# Substitutions in a minibinder against a CBS domain-containing protein

The target was a CBS domain-containing protein from Acetobacteraceae.

Target sequence: MSNRPMQEIITRRHPVTLPPEATVQEACQAMRQHGIGAILVTDPEGRLLGIFTGRDAVCRMLAEGRDPRATRLGEVMTAKPDCMPPRMRAIEALRLMRDGGFRHVPVVEGERLVGVVSRGDFQGSEQSRLEEESCLWERL

Starting binder sequence: REEEVIDFLNKAYKKKPKDKEVIEKLKKFRRLFRELIAMRNSKGASYKEYRELRKELRRLFYYLYDVIYD

Computed backbone of the complex, before any changes:
């Protein structure tokens, strides 16, 4: 139970996606509507182009004084984000997120977008394991 | 803390004392940790070399930690 593959974690969620031509306002509305912190940006074939997060909305839009109605996702997204395969284990995903400072990581098989995970998708035992190993590593 | 490193490595060894890959990683971790400490005490070590060694130690740490807790 302590090390589920990403495939088991994401099976009940369809990733919310938008094209790069969509506005930042549309992305933020979608995040609010679906109760999620990130939008995946895809091409017409469904291939992952980028990710745009609530943190990006704060740091790249609000902090910069940009108009969300006039800014396209392709302009402000994180292009070619770090991704993980569906076979990757929970602890490996949590390590990637902690080491990279990411709250959201896309799950991709080949070029096909399968889903996205956030820190809230993991069980308390999985988060505790990460916290315990981090504490030990910092003492070394 | 060398004592904490020894305890960590012993825990991993006790989990799989006959696994040759685990033993190999334990020995490598111990060796690289000594090298890291030597770099900290040396005036000649570059930050880049230190950082790369620390990254390799972290990969070994993840492997050994999984041995202990899986």
């Amino acid at each position: 139970m302590s090390n589920r593959p990403m495939q088991e974690i994401i099976t009940r969620r369809h990733p919310v996606t938008l094209p790069p031509e969509a506005t930042v306002q549309e992305a933020c509305q979608a995040m609010r509507q679906h109760g999620i912190g990130a939008i995946l940006v895809t091409d017409p074939e469904g291939r992952l182009l980028g990710i745009f997060t609530g943190r990006d909305a704060v740091c790249r839009m609000l902090a910069e004084g940009r108009d969300p109605r006039a800014t396209r996702l392709g302009e402000v997204m994180t292009a070619k984000p770090d991704c993980m395969p569906p076979r990757m284990r929970a602890i490996e995903a949590l390590r990637l997120m902690r080491d990279g400072g990411f709250r959201h990581v896309p799950v991709v098989e080949g070029e096909r977008l399968v889903g996205v995970v956030s820190r809230g998708d993991f069980q308390g035992s999985e988060q505790s394991r990460l916290e315990e190993e981090s504490c030990l590593w910092e003492r070394l | 803390r060398e004592e904490e490193v020894i305890d960590f490595l012993n825990k991993a060894y006790k989990k799989k004392p006959k696994d040759k890959e685990v033993i190999e990683k334990l020995k490598k971790f111990r060796r690289l940790f000594r090298e890291l400490i030597a770099m900290r005490n040396s005036k000649g070590a570059s930050y880049k070399e230190y950082r790369e060694l620390r990254k390799e130690l972290r990969r070994l740490f993840y492997y050994l930690y999984d041995v202990i807790y899986d």

All structures and effects on binding were computational predictions rather than measurements.

## Trial 1: K20P/Y62R

K20P/Y62R was predicted to be beneficial and was carried forward. In binder helix 3, Tyr62 had hydrogen-bonded to target Arg98 and Asp99. Arg62 instead formed salt bridges with target Asp99 and Glu133, still resting against Arg95 despite their like charges. Binder position 20, in helix 2, had no persistent target contact, so the new charge pairing was the likelier cause, although it was not tested alone.

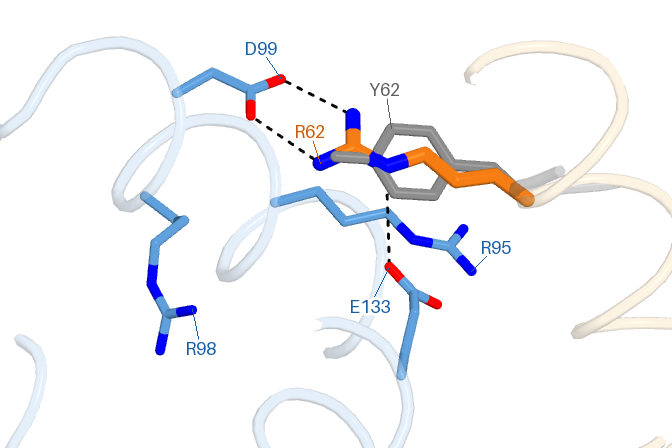
Y62R, with the old side chain in gray, the new in orange, and target Arg95, Arg98, Asp99 and Glu133 in blue. Here and below, any dashes link polar atoms that lie close in one sampled model; the description keeps to bonds found in a majority of the models.

## Trial 2: E4V/R40V

The prediction for E4V/R40V was neutral, and the pair was not kept. In binder helix 1, Val4 gave up the glutamate's salt bridge to target Arg139 but lay against Arg139 and Leu140. In helix 2, Val40 lost the arginine's hydrogen bond to the target Leu140 backbone. Either these polar contacts mattered little or the added nonpolar contact offset their loss.

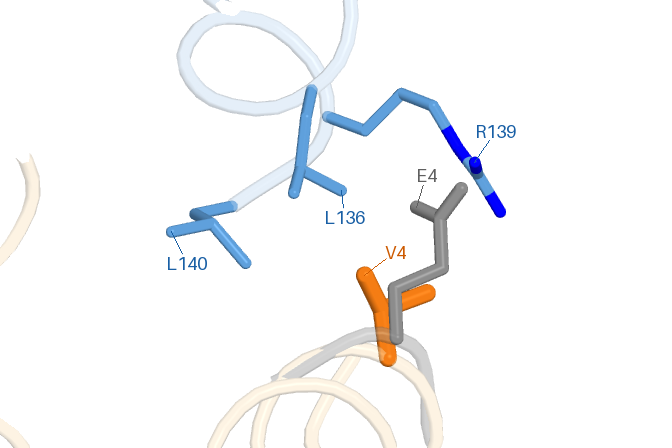
E4V beside target Leu136, Arg139 and Leu140.

## Trial 3: V5A/F33Y

V5A/F33Y, predicted to be beneficial, gave the new best design so far. Binder Phe33 in helix 2 had only grazed target Leu140, whereas Tyr33 packed against it. Meanwhile, shortening binder Val5 in helix 1 left little contact with the same leucine. The smaller residue may have made room for the larger ring.

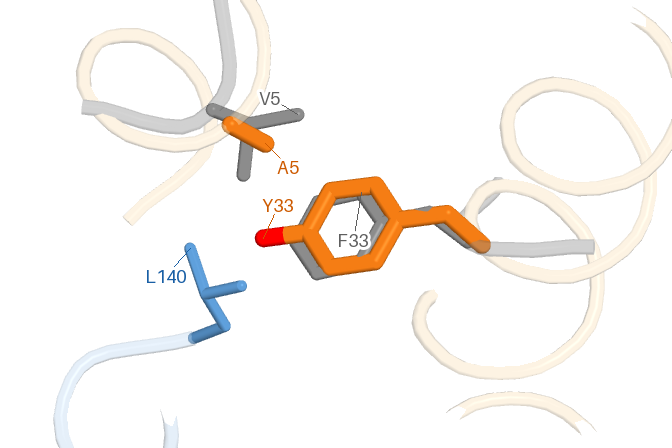
V5A/F33Y around target Leu140.

## Trial 4: R1G/E4D/Y65A/Y69N

R1G/E4D/Y65A/Y69N was predicted to be beneficial, and all four substitutions were retained. At the binder's N-terminus, the hydrogen bond from Arg1 to the target Leu140 backbone gave way to a backbone bond between Gly1 and target Arg139, while Asp4 preserved the salt bridge to that arginine.

In helix 3, Ala65 still touched target Glu133 but lacked the tyrosine's hydrogen bond to its backbone, and Asn69 met target Arg129 more fully than Tyr69 had. Binder Arg62 lost its salt bridge to target Glu133. Removing bulky rings may have let the helix sit better, but no single substitution could be credited.

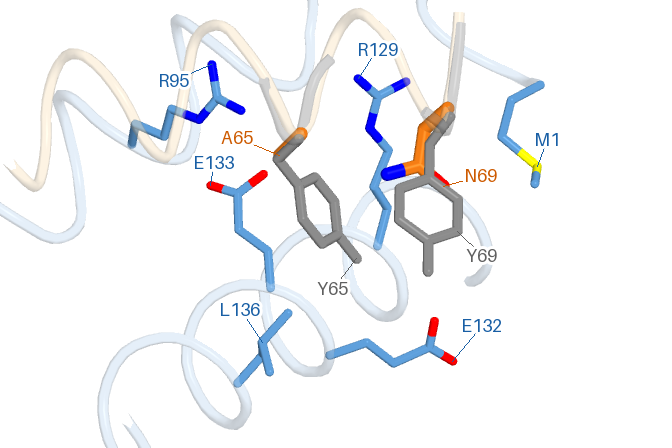
Y65A/Y69N near target Arg95, Arg129, Glu133 and Leu136.

## Trial 5: R62M/D66E

A strongly deleterious effect was predicted for R62M/D66E, which was discarded. In binder helix 3, Arg62 had paired with target Asp99, and Asp66 with target Arg95 and Arg129. The variant could not be placed reliably on the target. Methionine removes a charge and glutamate extends one farther from the backbone, so either could have disturbed this network.

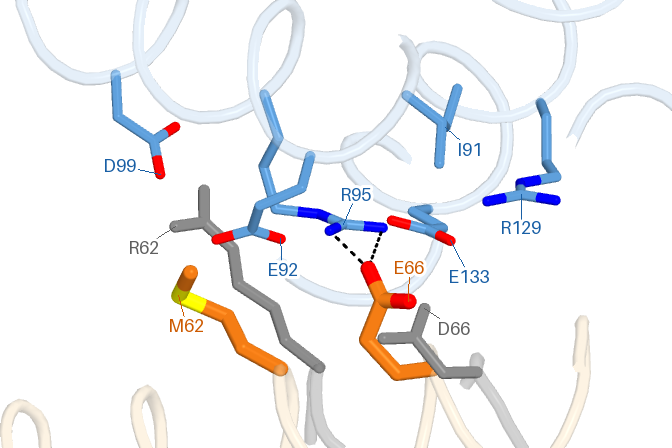
R62M/D66E with target Arg95, Asp99, Arg129 and Glu133.

## Trial 6: D4L/F8W

D4L/F8W was predicted to be markedly deleterious and was dropped. In binder helix 1, Leu4 contacted target Leu136 and Arg139 without the aspartate's salt bridge, and Trp8 lay against target Leu136 as Phe8 had. Binder Asp70 also lost its salt bridge to target Arg129. Because valine had been tolerated at position 4 in trial 2, the bulkier ring may have mattered more than the lost charge.

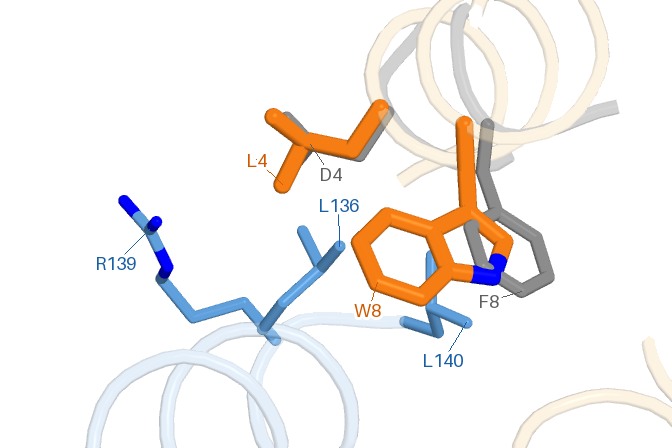
D4L/F8W beside target Leu136, Arg139 and Leu140.

## Trial 7: A65K/D70H

Relative to the best design so far, A65K/D70H was predicted to be strongly deleterious. Binder Ala65 had sat against target Glu133, and the C-terminal Asp70 had made a hydrogen bond to target Asn3 and a salt bridge to Arg129. No dependable model of the new complex emerged. Crowding by lysine and loss of the acidic side chain were both plausible causes.

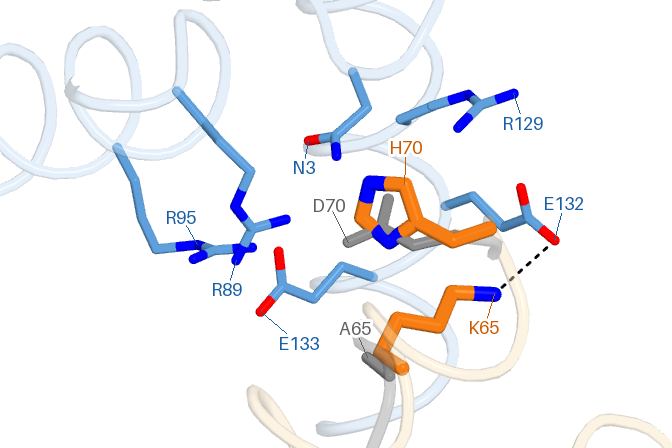
A65K/D70H with target Asn3, Arg129, Glu132 and Glu133.

## Trial 8: R58V/F61Y

R58V/F61Y was rejected, its predicted effect being severely deleterious. In binder helix 3, Val58 kept contact with target Trp137 but lost the salt bridge to Asp99. Tyr61 retained the phenylalanine's contacts with target Glu133, Leu136 and Trp137, but not Leu140. The binder shifted, with Gly1 and Asp4 leaving target Arg139 for Cys135, and binder Lys11 pairing with target Glu132. The missing charge, or a hydroxyl in a largely nonpolar site, could have driven this movement.

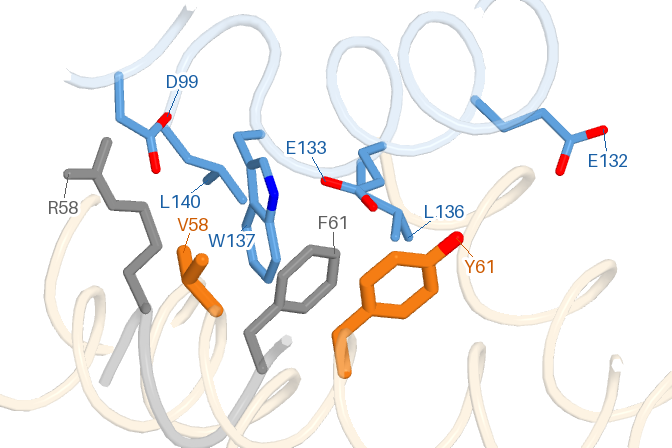
R58V/F61Y among target Asp99, Glu133, Leu136, Trp137 and Leu140.

## Trial 9: F8W/A65V

F8W/A65V was predicted to be deleterious and was not adopted. Both enlarged binder residues kept their partners, Trp8 against target Leu136 and Val65 against target Glu133. Binder Arg62 regained its salt bridge to that glutamate, while binder Asp4 no longer packed against target Arg139. The result suggested little room for extra bulk at one or both sites, although position 65 had earlier held tyrosine.

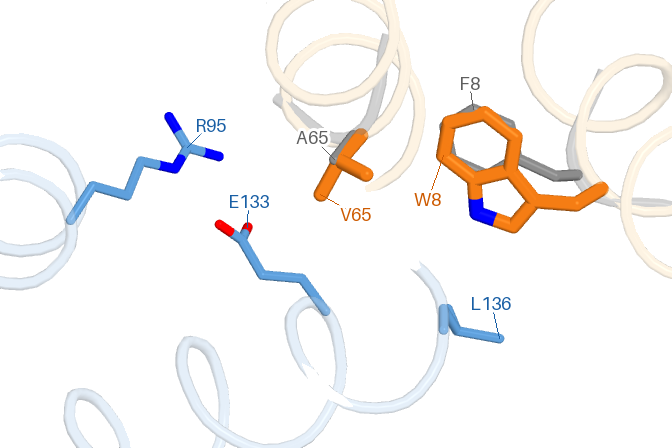
F8W/A65V near target Arg95, Glu133 and Leu136.

## Trial 10: G1A/D4V/F61V/D66S

For G1A/D4V/F61V/D66S, the prediction was strongly deleterious. Binder Gly1 and Asp4 had held target Arg139, Phe61 had covered the target's nonpolar patch, and Asp66 had bridged target Arg95 and Arg129. The variant's placement was too uncertain to assign contacts. Losing the aromatic ring and the acid at position 66 may have undermined packing and charge pairing together.

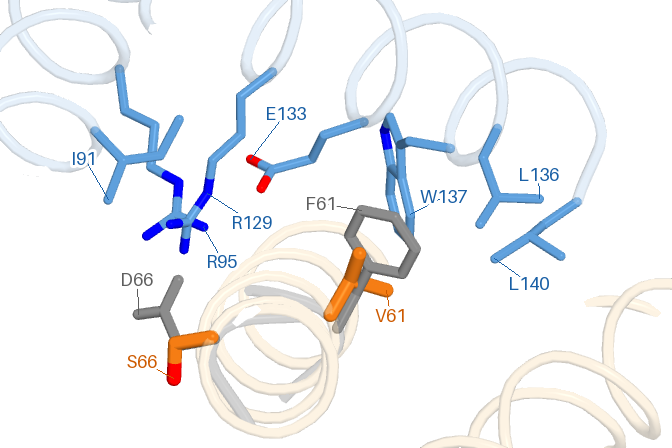
F61V/D66S, overlaid on the earlier design's pose, with target Arg95, Arg129, Leu136, Trp137 and Leu140.

## Trial 11: L57M/R62Q

L57M/R62Q was predicted to be highly deleterious and was set aside. In binder helix 3, Met57 preserved the leucine's contact with target Trp137. Gln62 stayed against target Arg95 but, being uncharged, formed no salt bridge with Asp99. Binder Asp66 gained a salt bridge to target Arg89, while binder Asp70 lost its own to target Arg129, suggesting an unfavorable rearrangement of the charged network.

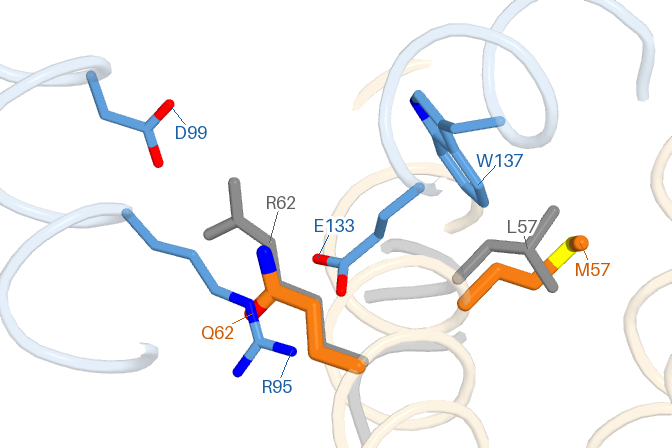
L57M/R62Q with target Arg95, Asp99, Glu133 and Trp137.

## Trial 12: D4A/Y33F/D66S/D70E

A large deleterious effect was predicted for D4A/Y33F/D66S/D70E. The binder lost the acids that had paired with target Arg139, Arg95 and Arg129, apart from a lengthened one at position 70, and its ring beside target Leu140 lost a hydroxyl. Without a reliable bound structure, the contacts could not show which change was responsible.

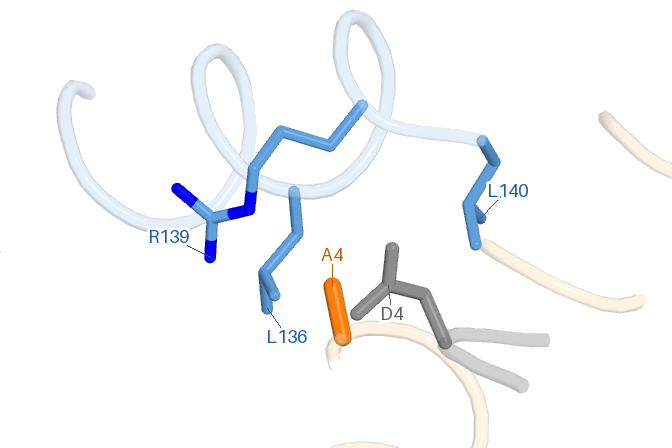
D4A beside target Leu136, Arg139 and Leu140.

## Trial 13: D66Q/N69H

D66Q/N69H, predicted to be strongly deleterious, left the best design so far unchanged. Binder Gln66 lacked the aspartate's salt bridges to target Arg95 and Arg129 and only brushed the surface. His69 stayed against target Arg129 and added a backbone hydrogen bond with Asn3, but binder Asp70 lost its salt bridge. The new bond apparently could not replace the lost charge pairing.

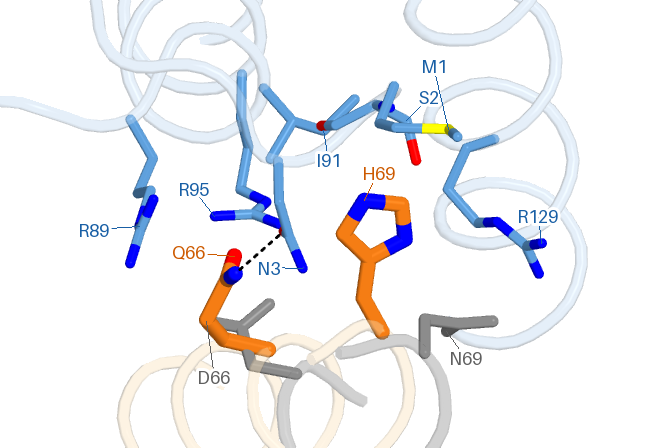
D66Q/N69H near target Asn3, Arg89, Ile91, Arg95 and Arg129.

## Trial 14: A5I/D70Y

A5I/D70Y was predicted to be severely deleterious. Binder Ala5 had lightly touched target Leu140, and Asp70 had engaged target Asn3 and Arg129. How the variant would sit remained unresolved. Isoleucine might have crowded binder Tyr33, and tyrosine at position 70 offered no side-chain charge to the target arginine.

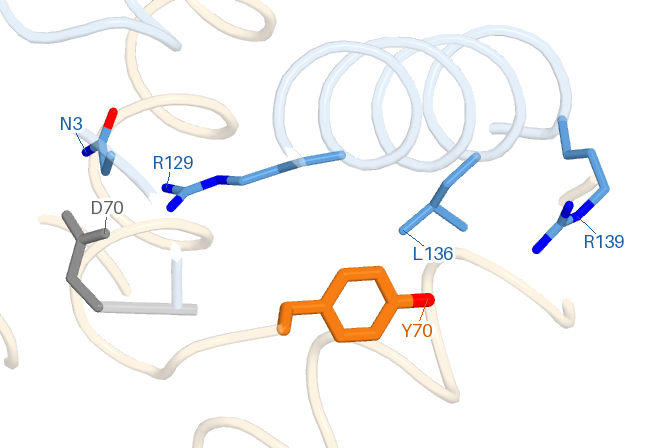
D70Y, superposed on the earlier design's pose, with target Asn3, Arg129, Leu136 and Arg139.

## Trial 15: L57S/R62V

The prediction for L57S/R62V was markedly deleterious. In the binder, small, polar Ser57 scarcely reached target Trp137, against which leucine had packed, and Val62 touched target Arg95 without pairing with Asp99. Binder Asn69 gained a backbone hydrogen bond with target Asn3, but Asp70 lost its salt bridge to target Arg129. Reduced packing and lost charge pairing probably both contributed.

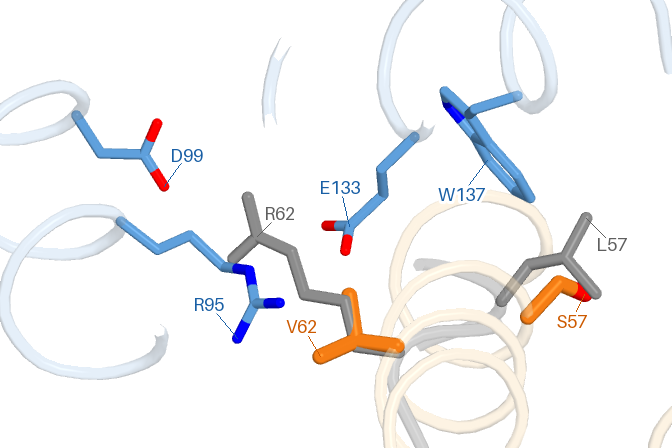
L57S/R62V with target Arg95, Asp99, Glu133 and Trp137.

## Trial 16: R40W/R62Y/N69Q/D70Q

R40W/R62Y/N69Q/D70Q was predicted to be deleterious and was not kept. Binder Trp40 and Gln70 made no lasting target contact, forfeiting links to target Leu140, Asn3 and Arg129, although Gln69 remained against the last. Binder Tyr62 replaced a salt bridge with hydrogen bonds to target Arg98 and Asp99, and binder Arg58 now lay near the like-charged Arg98. Those hydrogen bonds may explain why the penalty was smaller than in other trials that replaced Arg62.

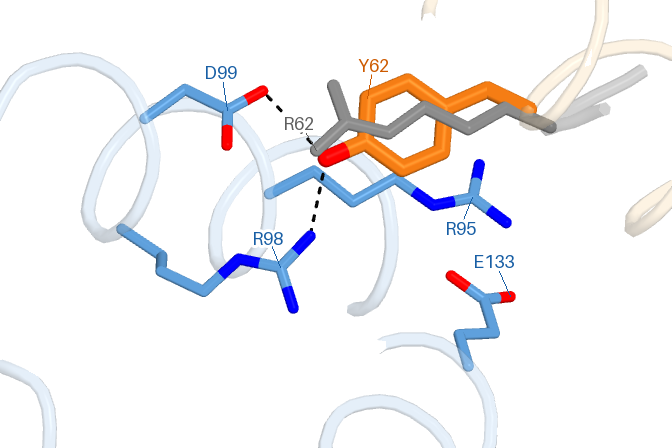
R62Y among target Arg95, Arg98, Asp99 and Glu133.

## Trial 17: I23L/R58K

I23L/R58K was predicted to be neutral and was not carried forward. Binder position 23, in helix 2, had no persistent target contact with either side chain. Lys58 reproduced the arginine's salt bridge to target Asp99 and its packing against Trp137, suggesting that either long, positive side chain suited this site.

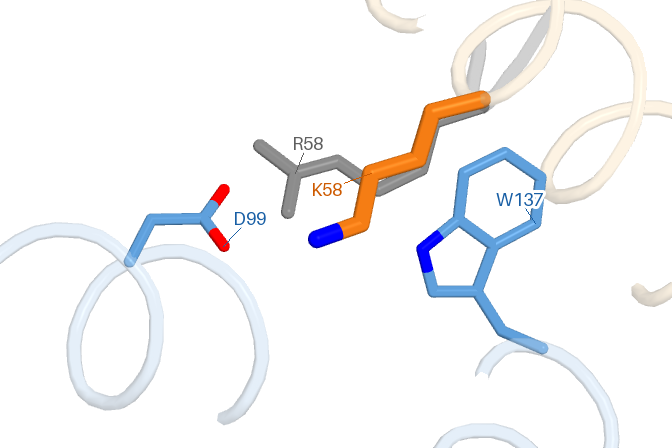
R58K beside target Asp99 and Trp137.

## Final design and predicted preferences

The best design overall came from trial 4 and carried R1G/E4D/V5A/K20P/F33Y/Y62R/Y65A/Y69N. Together, these substitutions were predicted to be strongly beneficial relative to the start, and the interface was modelled with confidence.

Final binder sequence: GEEDAIDFLNKAYKKKPKDPEVIEKLKKFRRLYRELIAMRNSKGASYKEYRELRKELRRLFRYLADVIND

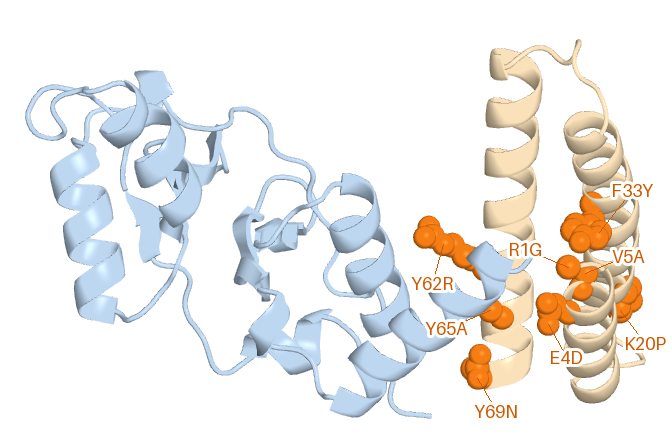
The final complex, with the target in pale blue, the binder in pale orange and side chains differing from the start as orange spheres.

The predictions favored a binder covering target Leu136, Trp137 and Leu140 with aromatic and nonpolar side chains: Phe61, supported by Phe8, Tyr33 and Leu57. Alongside this patch they favored complementary charges, with binder Arg62 and either arginine or lysine at position 58 facing target Asp99, binder Asp66 bridging target Arg95 and Arg129, and binder Asp70 also meeting Arg129. Alanine suited binder positions 5 and 65, while the salt bridge from position 4 appeared replaceable in at least one setting.

Because substitutions were always combined, individual preferences remained inferences. With that caveat, the predictions argued against removing the binder's charges at positions 58, 62, 66 and 70, replacing Phe61, shrinking Leu57, or adding bulk at positions 5, 8 and 65.